# Substitutions in an antibody Fv against a bacterial DNA polymerase beta domain

The target is the DNA polymerase beta domain region of a bacterial protein. Its site centers on a helix, the preceding loop and neighboring strands, and mixes hydrophobic with charged side chains.

Target sequence: MAERKSTNKLSATKAKQDSLETMLQSLKESLPELQARYGVKSLGIFSSYVHGQQKKGSDLDLLVEFNEQAPVTLVGFVRLERELGKVVGRKVDLVERDTLKPVIGKRILEELIPV

Starting Fv: VH: QVQLVQSGAEVKKPGSSVKVSCKASGGNINDYILSWVRQAPGQGLEWMGWIVGENGKTNYAQKFQGRVIITADESSNTAYMELNSLKSEDTAVYYCAKVRYDLYSDSDDDDDGALDIWGQGTMVTVSS VL: DIVLTQTPLSLPVSLGDQASISCRSSQSLVNNNGNTYLHWYLQKPGQSPKLLIYKVSNRYSGVPDRFSGSGSGTDFTLKISRVEAEDLGVYFCSQALYYPSMTFGAGTKLELK

Predicted complex (target, then binder):
């Protein structure tokens, strides 16, 4: 009984880690093309997936920074968000780094998992 | 053709809220990005925010952050803009407008962000 | 924030005149893909704005060829070769390059002398 409970906890923890690792790997494989097409400087994962607090079907929170000389249009941003969603197989909530307020931005940057 | 029809004029007191509706016809609101723009009497156009109909994602102009809520309801094919804590300087015509973009294009050349279809506007008057 | 400065703010004309309206951006509106995201709208009296020109020089569907747009980088011009009565109203330039915002110029009122 105790061994089964311990195994179930380990299996659930590993499944959460594998899901995040799978999404991270997919993002890394896609990043060079996205950098070329959209002027992406950096991409990172934050929020509930970082802390293991995600619910089934939770959006994946991604932080993006664009190259200074490569602004993105409204439609370009929406297309990028959709493409990232296809890459990871779930809804993505894409946040642009320059829109963060200083206090919240500092906390997000401290927990960010870089792609 | 796609049309955007807005709710009727409203008169509000300072400190209250207004919720303007924007109903789409000839298309599905989930396929649109809708922008909200206002125009005070005798003044120019001021962008307030936008919503992606498909997933409900919004962004608001910094001036309105914390006071504006933009939503979309697929079942009624209607978007809404709610502006809270109204002041007399919020007296304006409020427009919803469709962002022009092609879901089927692979090219950035088709991504222009122009507002190609506008609602008729909703006059909101804030007076004591 | 991007500032768009339109000149003149009021442009009195006679029908048949050529009209020229300027829009200047505080920052370049050229994207890495080579496109320039500057648009023009016309708001006729008592009406909603309507798209006139997109990406500097492209006429929207149904817009007469007497309207032409030009410019590069930060300086843009809308020209009307022969003003007609239906051209009267307020012209706005707009930028749509810098996510997440849109910006409008203050407008140029084209009106009869």
């Amino acid at each position: 009984m105790a061994e089964r409970k311990s195994t179930n906890k380990l299996s659930a923890t590993k499944a959460k880690q594998d899901s995040l690792e799978t999404m991270l790997q997919s993002l890394k494989e896609s990043l060079p093309e996205l950098q070329a097409r959209y002027g992406v400087k950096s991409l990172g994962i934050f929020s509930s997936y970082v802390h293991g607090q995600q619910k089934k079907g939770s959006d994946l929170d991604l932080l993006v920074e664009f190259n200074e000389q490569a602004p993105v249009t409204l439609v370009g941003f929406v297309r990028l968000e959709r493409e990232l969603g296809k890459v990871v197989g779930r809804k993505v909530d894409l946040v642009e780094r320059d829109t963060l307020k200083p206090v919240i931005g500092k906390r997000i940057l401290e927990e960010l998992i870089p792609v | 053709q796609v049309q955007l029809v807005q709710s009727g004029a409203e008169v509000k007191k300072p400190g209250s809220s207004v919720k303007v509706s924007c109903k789409a016809s000839g298309g599905n609101i989930n396929d649109y990005i809708l922008s909200w723009v206002r125009q005070a009497p005798g003044q120019g156009l001021e962008w307030m925010g936008w919503i992606v109909g498909e997933n409900g994602k919004t962004n608001y102009a910094q001036k309105f952050q914390g006071r504006v809520i933009i939503t979309a309801d697929e079942s009624s094919n209607t978007a809404y803009m709610e502006l809270n804590s109204l002041k007399s300087e919020d007296t304006a015509v409020y427009y919803c407008a469709k962002v022009r973009y092609d879901l089927y294009s692979d090219s950035d050349d088709d991504d222009d962000g122009a507002l190609d279809i506008w609602g008729q506007g909703t006059m909101v008057t804030v007076s004591s | 924030d991007i500032v768009l400065t339109q000149t003149p703010l009021s442009l009195p004309v006679s029908l048949g005149d050529q009209a020229s309206i300027s829009c200047r951006s505080s920052q370049s509106l050229v994207n890495n893909n080579g496109n320039t995201y500057l648009h023009w709208y016309l708001q006729k009296p008592g009406q909603s704005p309507k798209l006139l020109i997109y990406k500097v020089s492209n006429r929207y569907s149904g817009v007469p060829d007497r309207f032409s747009g030009s410019g590069s980088g930060t300086d843009f011009t809308l020209k009307i070769s022969r003003v007609e009565a239906e051209d009267l109203g307020v012209y706005f330039c707009s930028q749509a390059l810098y996510y997440p915002s849109m910006t409008f110029g203050a407008g140029t009122k084209l009106e009869l002398k």

Binder residues are marked HC (heavy chain) or LC (light chain), and unmarked residues are the target's. Numbering is sequential along each chain. All structures and binding effects are model predictions, and experiments might show otherwise.

Initially, the HC lay along the helix from L74 to R82, while LC CDR-L3 met the P71–T73 loop. Each mutant was built on and compared with the baseline, the best design up to that point.

## LC M102Q

LC M102Q, in CDR-L3, was predicted to be tolerated. Neither methionine nor the more polar glutamine made steady target contact, and the baseline stood.

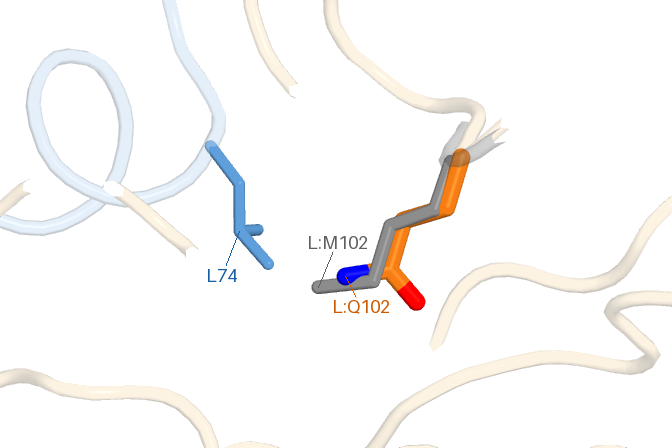
LC M102Q near L74, with the old side chain gray, the new one orange and target residues blue. Only one of the repeated predictions is pictured each time, with dashes for its possible hydrogen bonds; some don't hold up in repeat predictions, and the text doesn't count them.

## HC G113D and LC N32I

Together, HC G113D and LC N32I were expected to enhance affinity, and both entered the baseline. In CDR-H3, glycine had only grazed V75. Aspartate rested against T73 and V75 and hydrogen-bonded to T73 and the backbone of L74 and V75. A carboxylate suits the exposed amide groups at the start of a helix. In CDR-L1, isoleucine traded asparagine's packing against A70 for glancing contacts with A36, R37, G39 and A70. The aspartate offers the likelier explanation, but neither substitution was tested alone.

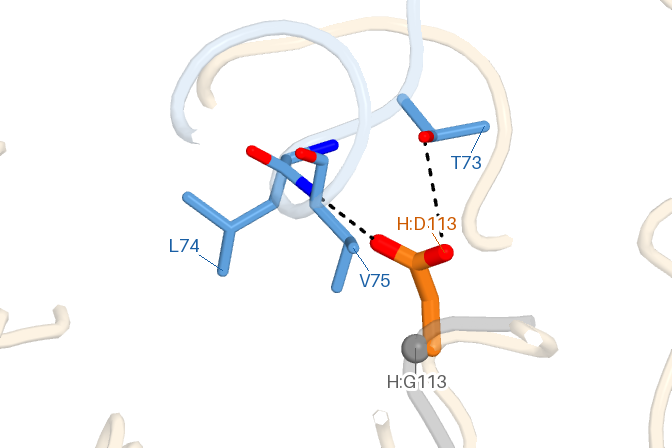
HC G113D with T73, L74 and V75.

## HC L103Y and LC Y99K

The pairing of HC L103Y with LC Y99K was predicted to be tolerated, leaving the baseline unchanged. The CDR-H3 tyrosine kept leucine's contact with R82 and added a hydrogen bond to it through its own backbone. In CDR-L3, LC Y99 had bonded backbone to backbone with V72 and lain against V72, L74, F77 and E96. Lysine replaced all this with a salt bridge to E96. Other contacts shifted too, and gains may have offset losses.

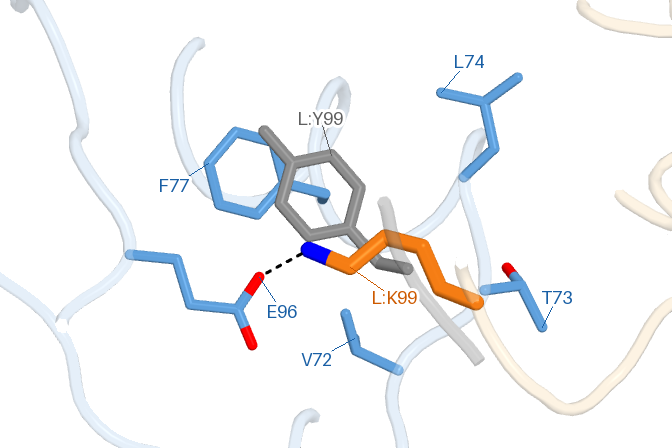
LC Y99K with V72, T73, L74, F77 and E96.

## HC D108E

HC D108E left predicted affinity about the same and was not retained. The CDR-H3 aspartate had brushed R79. The longer glutamate hydrogen-bonded to Y38 but approached E83, whose like charge may have canceled the benefit.

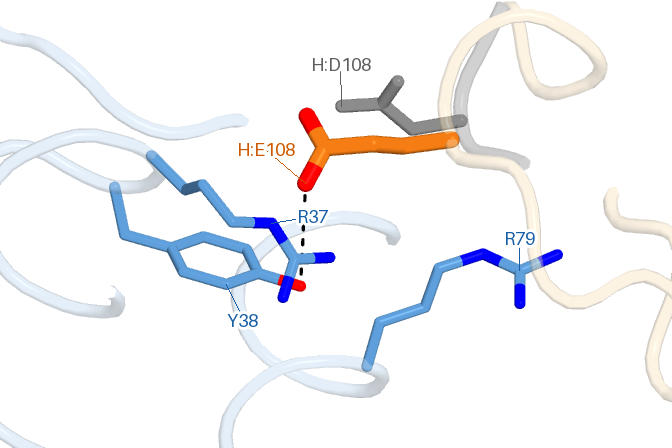
HC D108E with R37, Y38 and R79.

## LC Y98V and LC Y99I

The mutant carrying LC Y98V and LC Y99I was a poorer predicted binder and was discarded. Valine preserved tyrosine's contact with P71. Isoleucine kept the V72 backbone bond and hydrophobic packing but no longer reached E96, which both tyrosine and lysine had engaged. That loss may have mattered, although valine could share responsibility.

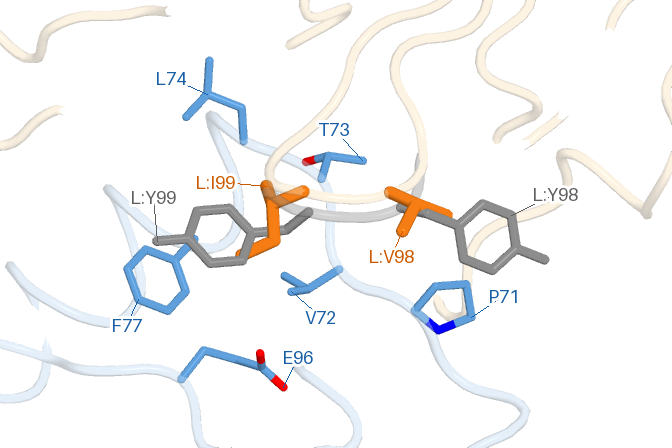
LC Y98V and LC Y99I with P71, V72, T73, L74, F77 and E96.

## LC P100N

LC P100N was predicted to be advantageous and joined the baseline. The CDR-L3 proline had rested against T99, whereas asparagine only skimmed E96 and T99. The benefit was therefore probably indirect: removing proline's backbone constraint may have let the neighboring LC Y99 form its new hydrogen bond to E96. Meanwhile, HC K57 gained packing against E81, and hydrogen bonds from HC N55 to E81 and HC S105 to R79 disappeared.

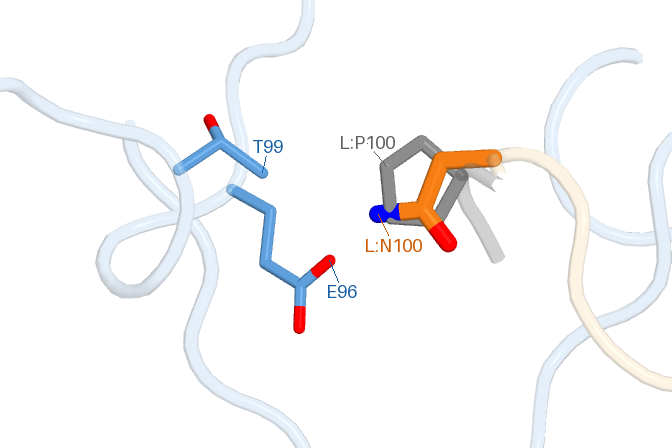
LC P100N with E96 and T99.

## HC S35R and HC E54A

Combining HC S35R with HC E54A had little effect on predicted binding, so neither was kept. Arginine in CDR-H1, like serine, hardly met L74. Alanine removed the CDR-H2 salt bridge to R82, and HC D113 lost its bonds to the helix backbone. New CDR-H3 contacts with R79 and R82 may have compensated.

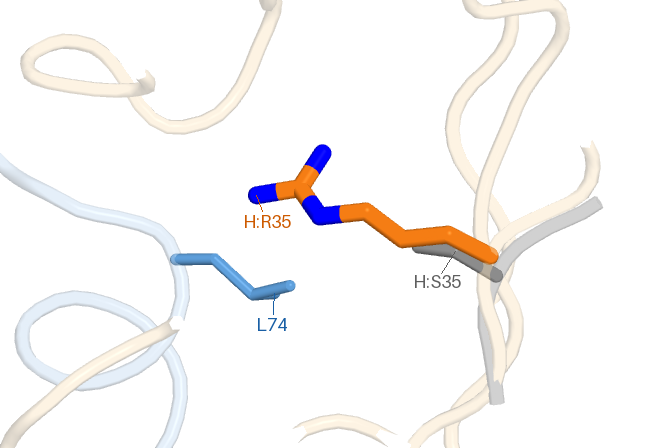
HC S35R beside L74.

## HC D108E with LC N100 in place

On the updated baseline, HC D108E was again predicted to be tolerated and was set aside. Aspartate had no steady contact here, while glutamate formed a salt bridge with R37 and a hydrogen bond to Y38. Repulsion from nearby E83 may again have offset these gains.

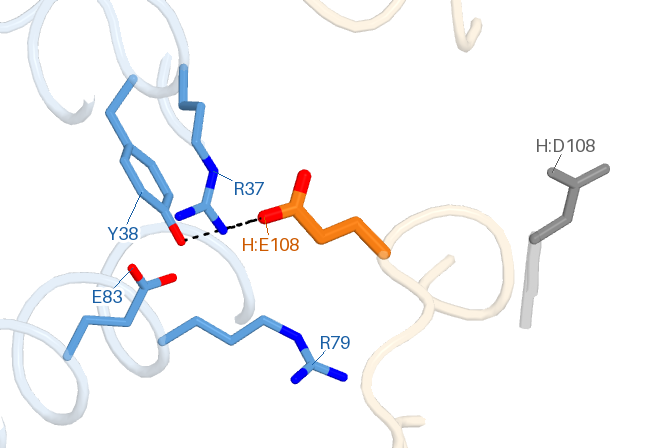
HC D108E with R37, Y38, R79 and E83, with the old binder superimposed on the new pose.

## LC I32S and LC Y99N

LC I32S with LC Y99N was predicted to be severely damaging, and the baseline was kept. Serine made light contacts much as isoleucine had. Asparagine, however, merely grazed P71, giving up tyrosine's V72 backbone bond, its packing against T73, L74 and F77, and its hold on E96. The backbone bond between LC L97 and T73 also vanished. Asparagine was probably the main cause, since unlike lysine it supplied nothing in exchange, though it was not tested alone.

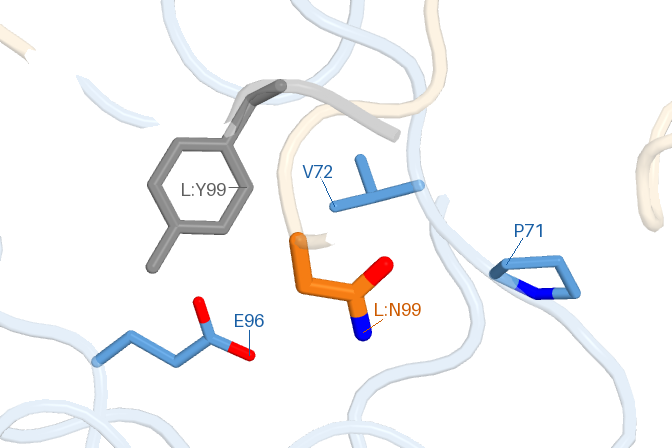
LC Y99N with P71, V72 and E96, with the old binder superimposed on the new pose.

## HC S35R and LC N31R

HC S35R with LC N31R was predicted to bind about as well as the baseline, which stayed in place. The CDR-L1 arginine extended asparagine's faint contacts with P71 and T73 to R37, Y38 and V72 without gripping any. The HC arginine still only brushed L74. As in the earlier HC S35R mutant, HC D113 lost its helix backbone bonds while CDR-H3 gained contacts with R79 and R82, suggesting that the bulky arginine shifted this loop.

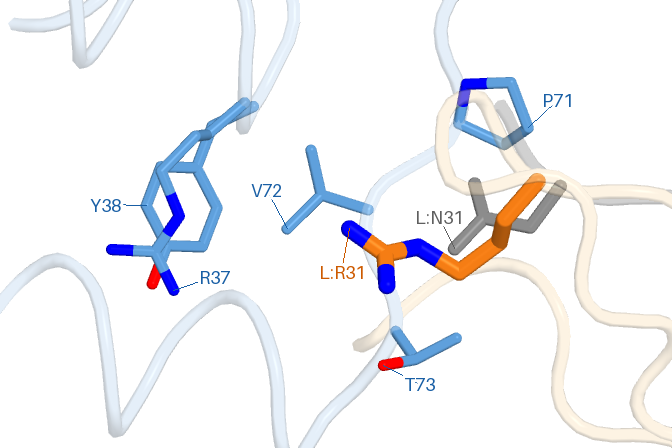
LC N31R with R37, Y38, P71, V72 and T73.

## HC D106S and LC Y98K

HC D106S and LC Y98K were jointly predicted to be neutral and were not carried forward. Neither residue at HC 106, in CDR-H3, steadily contacted the target. Lysine lay against P71 as tyrosine and valine had, so this contact apparently needed no aromatic ring.

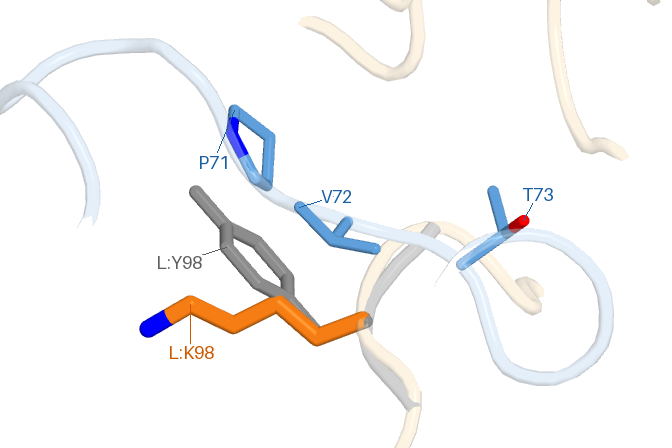
LC Y98K with P71, V72 and T73.

## HC Y101D and HC L115F

With HC Y101D and HC L115F, both in CDR-H3, the Fv was a better predicted binder and became the baseline. Aspartate maintained tyrosine's contact with V75, while phenylalanine, like leucine, made no steady target contact. The gains appeared elsewhere: HC L103 settled against V75 and V78, and HC V52 against V78. Either substitution may have reshaped the loop to allow closer hydrophobic packing.

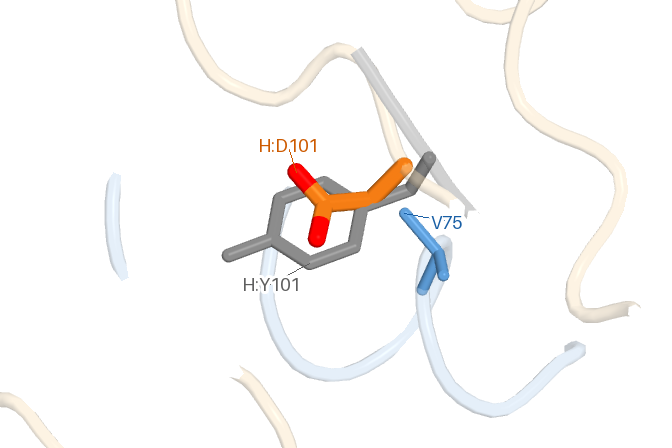
HC Y101D beside V75.

## HC D108G

HC D108G was predicted to be tolerated but was not adopted. Aspartate now lay against R79, whereas glycine only skimmed R37 and R79. As with glutamate, the outcome suggested that this side chain contributed little overall.

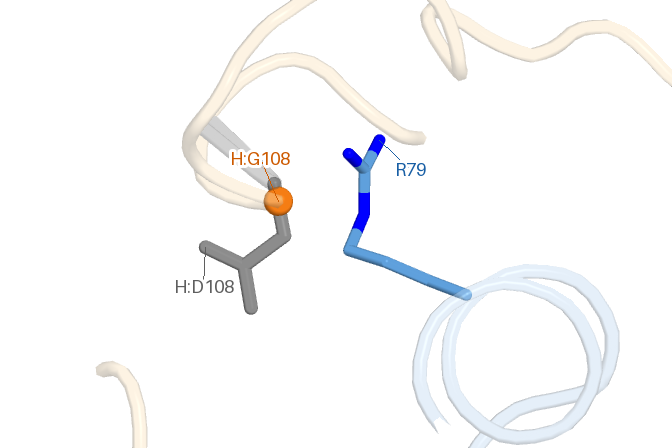
HC D108G near R79.

## LC Y37D

LC Y37D was expected to reduce affinity and was rejected. The CDR-L1 tyrosine had leaned against T73, but the short, charged aspartate made no steady contact. HC L103 also lost its packing against V75 and R79. These losses apparently outweighed new contacts, including a salt bridge from HC D101 to R79.

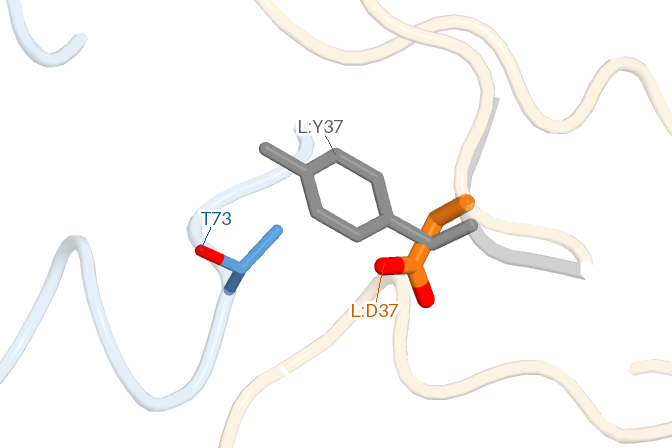
LC Y37D near T73.

## What the predictions favor at this site

The best design combined HC Y101D, G113D and L115F with LC N32I and P100N. It was a far better predicted binder than the starting Fv, with a confidently modeled interface.

Final Fv: VH: QVQLVQSGAEVKKPGSSVKVSCKASGGNINDYILSWVRQAPGQGLEWMGWIVGENGKTNYAQKFQGRVIITADESSNTAYMELNSLKSEDTAVYYCAKVRDDLYSDSDDDDDDAFDIWGQGTMVTVSS VL: DIVLTQTPLSLPVSLGDQASISCRSSQSLVNINGNTYLHWYLQKPGQSPKLLIYKVSNRYSGVPDRFSGSGSGTDFTLKISRVEAEDLGVYFCSQALYYNSMTFGAGTKLELK

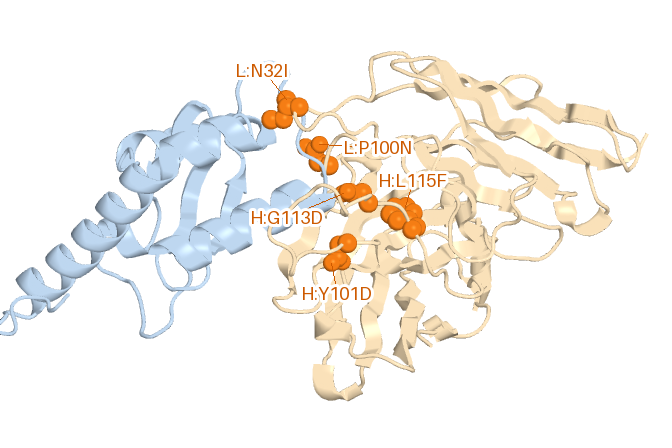
The final complex, with the target pale blue, the binder pale orange and substituted side chains as orange spheres.

The predictions favor hydrophobic cover for L74, V75 and V78, supplied by HC I33, W50, V52, V99 and L103. Around it, charges were complementary: HC K57 met E81 and D93, HC D111 met R79, and HC E54 met R82, although that last bridge appeared dispensable. Aspartate at HC 113 suited the start of the helix, in a design also carrying LC I32.

Along the target loop, the models favor backbone pairing through LC L97 and Y99, tyrosine at LC 37 against T73, and a side chain at LC 99 long and polar enough to engage E96. Tyrosine did this while also covering L74 and F77, and asparagine was preferred to proline beside it at LC 100.

Substitutions to avoid are aspartate at LC 37 and, judging from paired changes, isoleucine or asparagine at LC 99. Extending an acidic side chain toward E83 brought no predicted gain.